The target is an acyl carrier protein from Paracoccaceae.

Target sequence: MLSAESIAELFSSVLGLDCDPDDSFFDLGGDSLSAVTLMTRLSALAGQPLPVSLLLDCQSPAELAAYLRSAPQVAGV

Starting antibody Fv, numbered sequentially along each chain: VH: EVKLEESGGGLVQPGGSMKLSCAASGFIFSRQIMDWVRQSPEKGLEWVAEIFPKLFGVAIHYAESVKGRFTVSRDDSKSSVYLQMNSLRAEDTGIYYCSGRPFRYWGQGTLVTVSA VL: QVVLTQSPGIMSASPGEKVTITCSASSSVYRMYWFQQKPGTSPKLWIYSTKKLASGVPARFRGSGSGTSYSLTISRMEAEDAATYYCQQRSPFSRTFGGGTKLEIK

Predicted structure:
């Protein structure tokens, strides 16, 4: 189970900045390359494919954590 | 060295149209979210529009004050972002900047004057 | 849209004085951003994500706040800090700036 705090650590690792759970990826300087890196690593940690476009709707660690809690396990879909 | 250069400003009558350009260098433009911001003595800084990279389907958002009249676009092969301004009003007068998210890169601006 | 109201509009401070500039939002926002602008130049990102200093910003600057109430504080005014400061909010599909605070040195 991925918490907002653990996703914020992932944001920090990818962006090289200290990131809080409410920080928007793009407001901290996220770009296409860092978005792909982030979502590739997040997909692996979550055990399911997460499209990069999800970041348009869930830009913060808290929003991503909430999405993952509410989304059904979609392995194979 | 990052460089953003706006051009295309000038004098235009109310109801007229104008297209601004912003040429970028010194960074990988195709990865970058780009914004237009304008400034006037009366209203200070005003965000105008954002345009996302192609990876995000070129998502575009506008300030309410310009929605329906302004169109932002990008051409990654030319490292350029554009602002098409239609139905111009006196209150659109100002210096127009292009900026790279998170608003760290700014050009010097181009002046747009909407006056009869 | 979220309206940001900065206070004061203009102020003066002597070297060494503590300066506080406020930014009030018409509705709750997640983070506040601050820009410095000197005459004849483009704005510079100064404070991001409410409290984090942009590269090169002196440690005497501090950002704080939450919800609808935010501030930029200079612990000890220096002559080089004279500038106009703008707050900015960034909601998912909108960005708005405050009207600015012109800070002058006495």
């Amino acid at each position: 189970m991925l918490s907002a705090e653990s996703i914020a650590e992932l944001f920090s690792s990818v962006l090289g900045l200290d990131c809080d759970p409410d920080d928007s990826f793009f407001d901290l300087g996220g770009d296409s390359l860092s978005a792909v890196t982030l979502m590739t690593r997040l997909s692996a940690l979550a055990g399911q494919p997460l499209p990069v476009s999800l970041l348009l709707d869930c830009q913060s660690p808290a929003e991503l954590a909430a999405y993952l809690r509410s989304a059904p396990q979609v392995a194979g879909v | 060295e990052v460089k953003l250069e706006e051009s295309g400003g000038g004098l235009v009558q109310p109801g007229g149209s104008m297209k601004l350009s912003c040429a970028a260098s010194g960074f990988i433009f195709s990865r970058q979210i780009m914004d237009w911001v304008r400034q006037s003595p009366e209203k200070g800084l005003e965000w105008v529009a954002e345009i996302f990279p192609k990876l995000f389907g070129v998502a575009i958002h506008y300030a309410e004050s310009v929605k329906g009249r302004f169109t932002v676009s990008r051409d990654d092969s030319k490292s350029s972002v554009y602002l098409q301004m239609n139905s111009l009003r006196a209150e659109d007068t100002g210096i127009y900047y292009c900026s790279g998210r998170p608003f760290r890169y700014w050009g010097q601006g181009t002046l747009v004057t909407v006056s009869a | 849209q979220v309206v940001l109201t900065q206070s004061p509009g203009i102020m003066s401070a002597s070297p060494g004085e503590k300066v506080t500039i406020t930014c009030s939002a018409s509705s709750s926002v997640y983070r506040m951003y601050w820009f410095q602008q000197k005459p004849g130049t483009s704005p510079k990102l100064w404070i991001y994500s409410t409290k984090k200093l942009a590269s090169g910003v002196p440690a005497r600057f501090r950002g704080s706040g939450s919800g609808t109430s935010y501030s930029l504080t200079i612990s000890r005014m220096e002559a080089e800090d004279a500038a106009t400061y703008y707050c900015q909010q960034r909601s998912p599909f909108s960005r708005t700036f405050g009207g600015g605070t012109k800070l002058e040195i006495k």

All structures and binding effects here are computed predictions; nothing has been measured.

Problem: VH R101, in CDR-H3, makes no steady target contact. Suppose we introduce R101I. What happens to predicted binding?

Solution: It stays about level. I101 only grazes target G29, and small gains nearby (VH P102 with target D27, VL R31 with the target D22 backbone) bring no clear benefit. The parent sequence, our best design so far, changes only when a candidate beats it, so R101 stays.

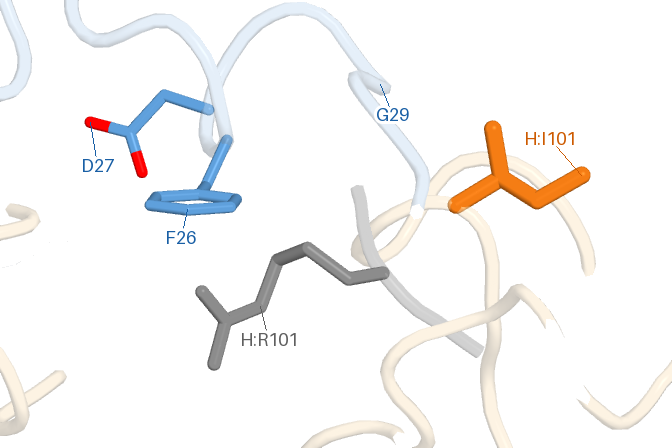
VH R101I near target F26, D27 and G29, with the old side chain gray, the new one orange and target residues blue. The close-ups each come from a single predicted structure, whose polar contacts are dashed; the text follows the consensus of the predictions, so the two can differ.

Problem: VH F56, in CDR-H2, rests against target F26, V52 and L56. Does F56L push predicted affinity up or down?

Solution: Down. Leucine keeps those partners and adds target S32, but neighboring contacts shift: VH F52 loses target F26, and VH L55 trades target V52 for V36. The larger ring probably fills this hydrophobic patch better.

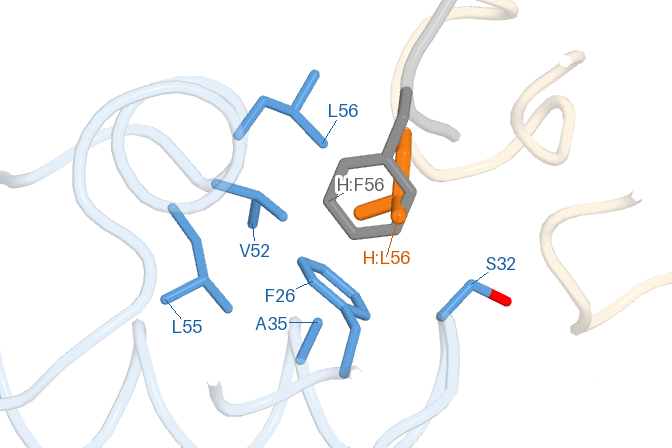
VH F56L with target F26, S32, V52 and L56.

Problem: VL R90, in CDR-L3, lies against target D27 and forms a salt bridge with it. Claim: the R90E candidate and the parent sequence bind about equally in the model. True or false?

Solution: False; the candidate is predicted to bind far worse, and it has no reliable pose. Glutamate beside aspartate likely turns attraction into repulsion.

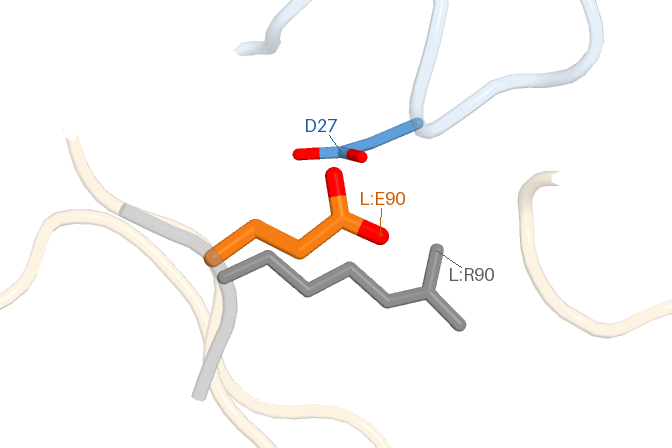
VL R90E, overlaid on the parent's pose, with target D27.

Problem: VH L55, in CDR-H2, touches target S32 and V52. What does L55F do to predicted affinity?

Solution: It lowers it. The model cannot place this candidate with confidence, so contacts offer no explanation. A rigid ring may be too bulky here.

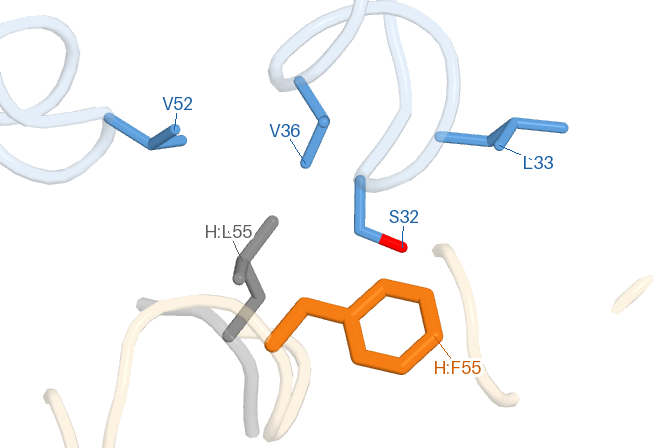
VH L55F with target S32, L33, V36 and V52.

Problem: VL Y48, a framework residue, leans on target L28. If we make the replacement Y48E, what happens to modelled binding?

Solution: It decreases, and the pose becomes uncertain. Glutamate is presumably a poor partner for leucine, and it brings negative charge to an already acidic surface.

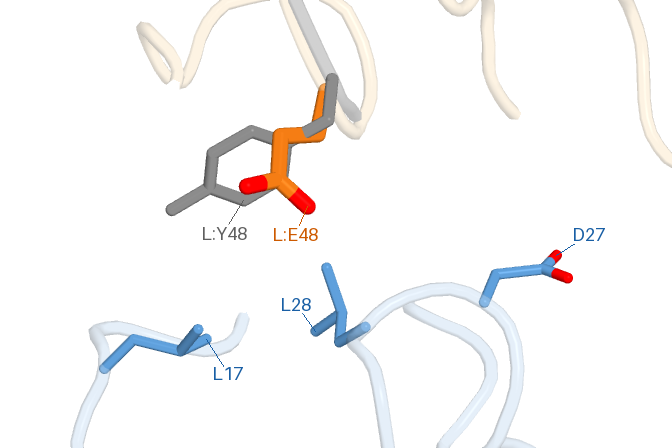
VL Y48E with target L17, D27 and L28.

Problem: VL K52, in CDR-L2, forms salt bridges with target D20 and D23 and a hydrogen bond to the target D18 backbone. Which way does K52D move predicted affinity?

Solution: Sharply down, with no dependable pose. Aspartate cannot donate that hydrogen bond and would probably be repelled by both former salt-bridge partners.

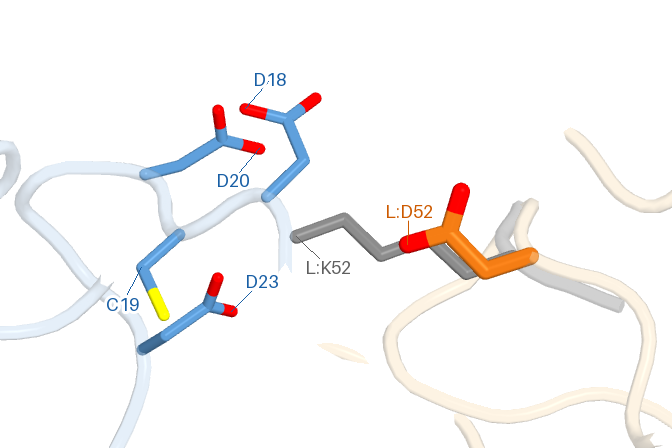
VL K52D, overlaid on the parent's pose, with target D18, D20 and D23.

Problem: VH F52, in CDR-H2, sits against target F26 and L56. True or false: F52L leaves predicted binding about the same?

Solution: False; the candidate is expected to bind worse, and its placement is uncertain. Leucine is still hydrophobic, so the ring's size or flat shape seems to matter.

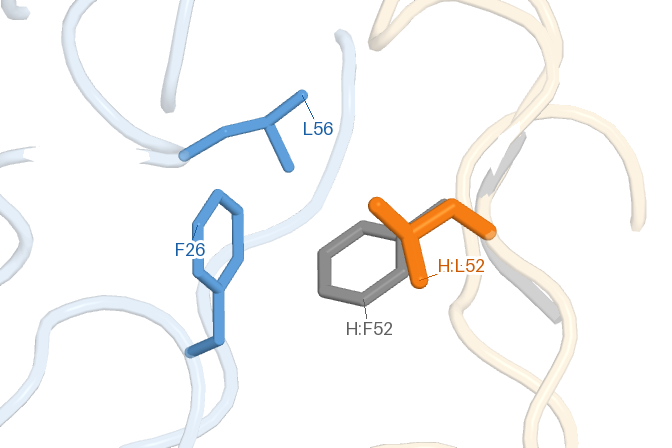
VH F52L, overlaid on the parent's pose, with target F26 and L56.

Problem: Return to VL Y48 and its contact with target L28. Tell me what Y48R does to predicted affinity.

Solution: It lowers it. Arginine merely brushes target L17, D18 and L28, although VL R31 gains a hydrogen bond to the target D22 backbone. Since both charges do worse here, tyrosine's packing against leucine is probably what counts.

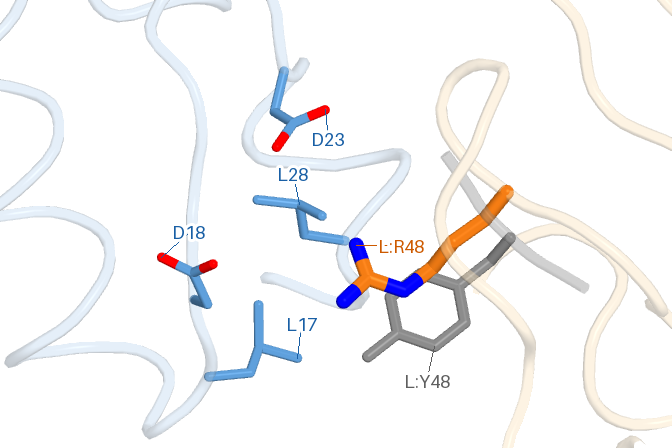
VL Y48R with target L17, D18 and L28.

Problem: Suppose VH F52, the partner of target F26 and L56, receives the replacement F52H. What happens to predicted binding?

Solution: It falls steeply, and no trustworthy pose emerges. Histidine is aromatic but smaller and more polar, which likely suits these two hydrophobic partners poorly.

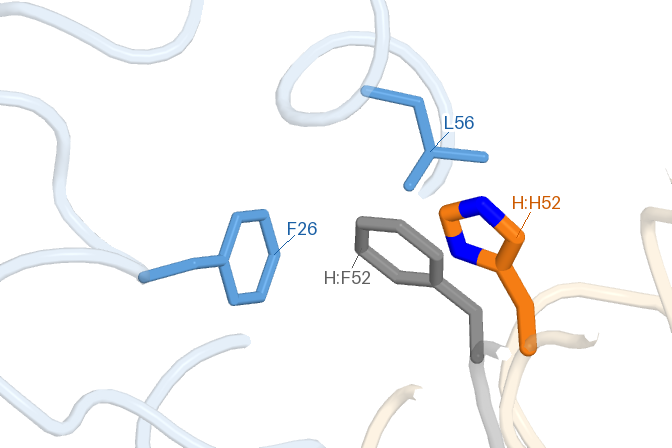
VH F52H with target F26 and L56.

Problem: VL R31, in CDR-L1, forms salt bridges with target D20 and D23 and lies against D22. In your opinion, does R31Y send predicted affinity up or down?

Solution: Far down, leaving the pose in doubt. Tyrosine cannot form salt bridges, and this cluster of aspartates appears to need a positive partner.

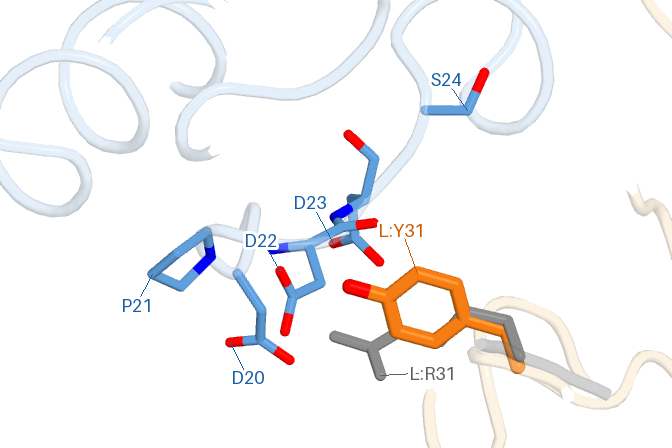
VL R31Y with target D20, D22 and D23.

Problem: Consider VH F52 against target F26 and L56 once more. Claim: the F52Y candidate and the parent sequence have similar predicted affinity. True or false?

Solution: True. Tyrosine keeps both contacts and adds a hydrogen bond to target Q59, while packing against target S32 shifts from VH R31 to VH P53 and F56. Taken with leucine and histidine, this suggests that the six-membered aromatic ring does the work. The extra bond brings no clear gain, so F52 stays.

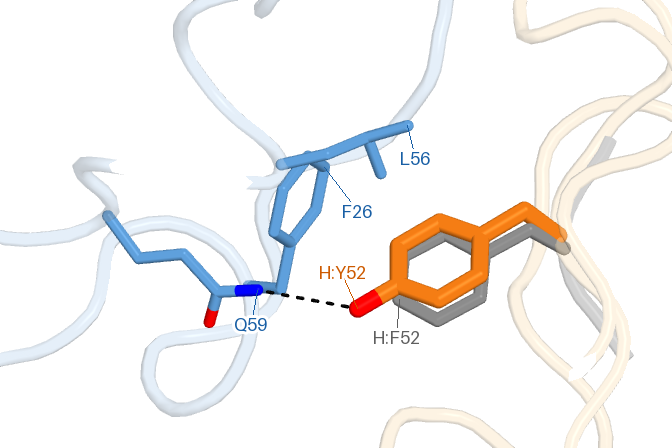
VH F52Y with target F26, L56 and Q59.

Problem: VH R31, in CDR-H1, lies along target D31, S32 and L33, and its backbone forms a hydrogen bond with that of S32. What does R31Q do to computed affinity?

Solution: It reduces it. Glutamine keeps the backbone bond and touches target D31 and S32 but loses L33. Shorter reach or the missing charge could be responsible.

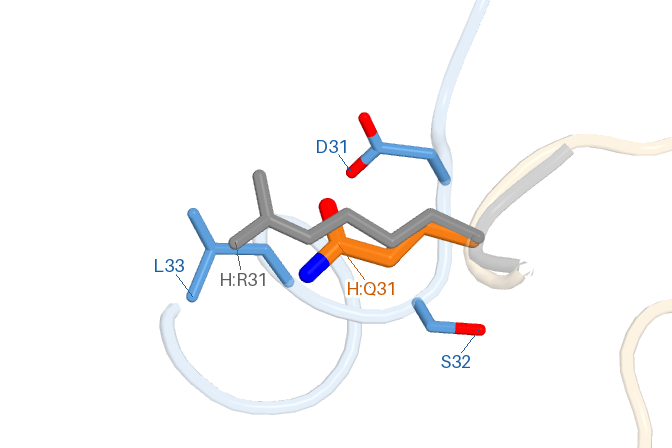
VH R31Q with target D31, S32 and L33.

Problem: VL R31 pairs with target D20 and D23 and rests on D22. If we introduce R31K, what happens to predicted binding?

Solution: It increases. Lysine keeps those contacts and adds a salt bridge to target D22. Its compact charged tip apparently fits among the three aspartates better. This candidate becomes the parent sequence.

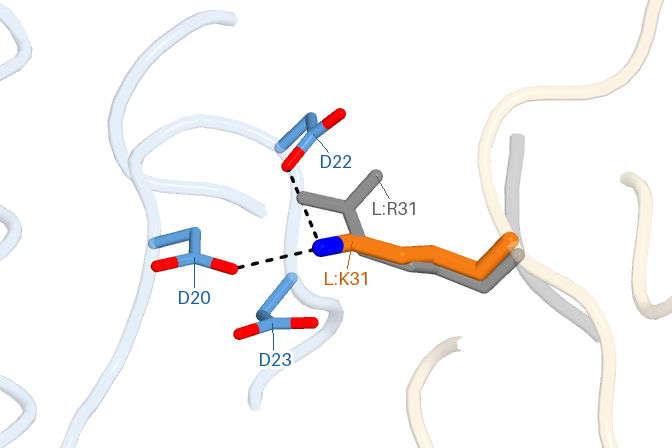
VL R31K with target D20, D22 and D23.

Problem: On the other chain, VH R31 spans target D31, S32 and L33. Does VH R31K push predicted affinity up or down?

Solution: Down. Like glutamine, lysine keeps the backbone bond to target S32 and loses L33. Charge alone therefore seems insufficient, and arginine's long, flat-ended side chain probably supplies useful packing.

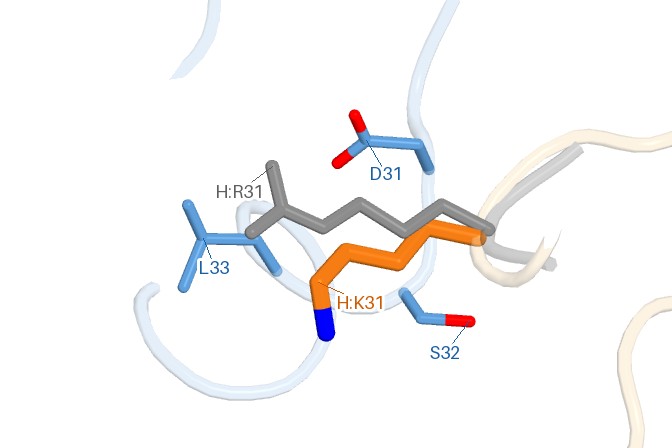
VH R31K with target D31, S32 and L33.

Problem: VH P102, in CDR-H3, only skims target F26 and D27. True or false: the P102A candidate and the parent sequence are predicted to bind about equally?

Solution: False; the candidate is predicted to bind better. Alanine lightly touches target F26, D27, L28 and G29. VH R104 gains a hydrogen bond to the target L28 backbone and VL K52 settles against target D18, while VL Y30 loses target D22. Removing proline's constraint may let the loop seat better. P102A joins the parent sequence.

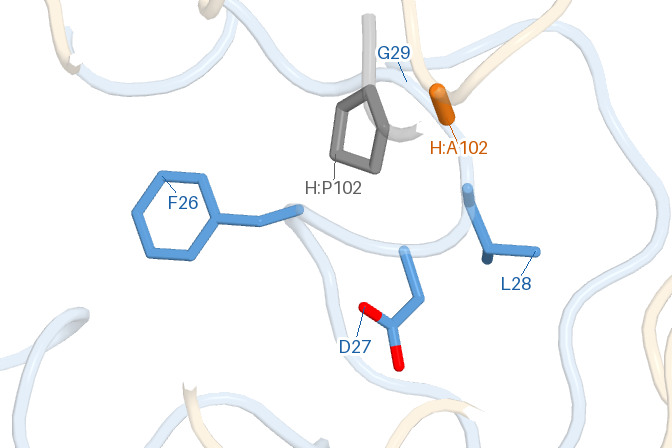
VH P102A with target F26, D27, L28 and G29.

Problem: VL P92, in CDR-L3, has no lasting contact with the target. Tell me what P92K does to predicted affinity.

Solution: It raises it. Lysine forms a salt bridge with target E63, donates a hydrogen bond to the D57 backbone and lies against Q59. A long, positive side chain apparently reaches an acidic site that proline could not. P92K is carried forward.

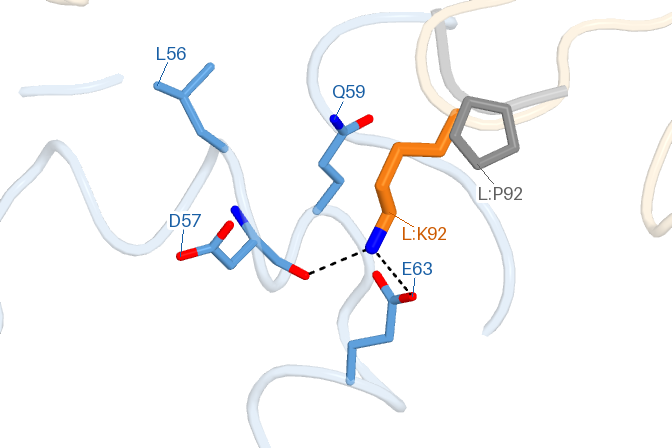
VL P92K with target D57, Q59 and E63.

Problem: In the current parent sequence, VH R101 just grazes target G29. Suppose we introduce R101E. What happens to modelled binding?

Solution: It stays put. Glutamate makes the same faint contact. Charge reversal is probably harmless here because the side chain has no salt bridge to lose. R101 remains.

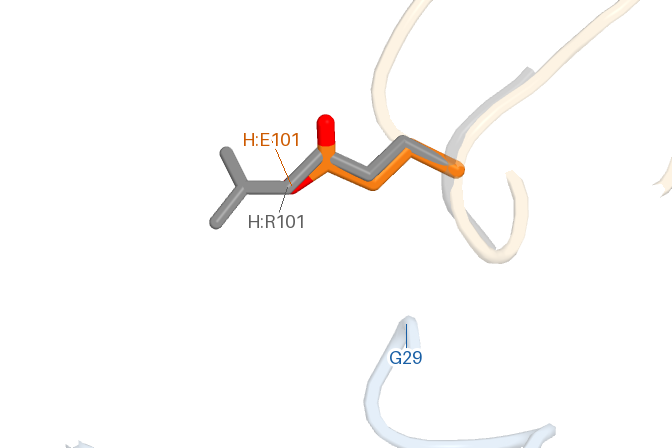
VH R101E with target G29.

Problem: With VH R101 still brushing target G29, does R101K move predicted affinity up or down?

Solution: Neither, it seems. Lysine also just skims target G29, and the parent sequence stands. Hydrophobic, negative and positive replacements all fare alike, suggesting that this side chain contributes little.

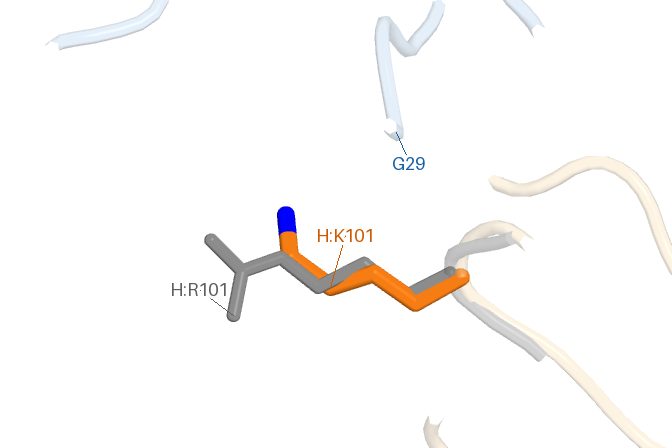
VH R101K with target G29.

The best design carries VH P102A + VL R31K + VL P92K. It has a confidently modelled interface and is predicted to bind far better than the starting antibody.

Final sequence: VH: EVKLEESGGGLVQPGGSMKLSCAASGFIFSRQIMDWVRQSPEKGLEWVAEIFPKLFGVAIHYAESVKGRFTVSRDDSKSSVYLQMNSLRAEDTGIYYCSGRAFRYWGQGTLVTVSA VL: QVVLTQSPGIMSASPGEKVTITCSASSSVYKMYWFQQKPGTSPKLWIYSTKKLASGVPARFRGSGSGTSYSLTISRMEAEDAATYYCQQRSKFSRTFGGGTKLEIK

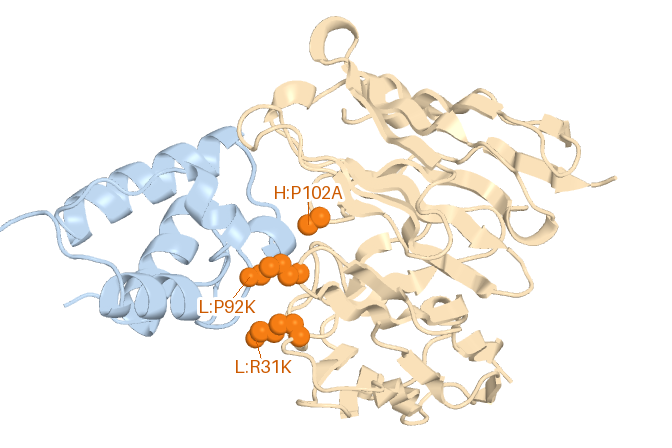
The final complex, with the target pale blue, the binder pale orange and the replaced side chains as orange spheres.

So what does this target want from a binder? The predictions favor positive side chains aimed at its acidic residues: lysines at VL 31 and VL 52 for the loop around target D20 and D23, and lysine at VL 92 for target E63. They also favor keeping VL R90 against target D27, although in the final model VL R95 supplies that salt bridge.

For the hydrophobic patch of target F26, V52 and L56, they favor phenylalanine or tyrosine at VH 52, leucine at VH 55 and phenylalanine at VH 56. VL Y48 suits target L28, and VH R31 suits the stretch from target D31 to L33. Alanine is preferred over proline at VH 102, while VH 101 tolerates varied chemistry.

The predictions argue against acidic or neutral replacements at the salt bridges, charged residues at VL 48, smaller side chains at VH 31, 52 or 56, and a bulky ring at VH 55.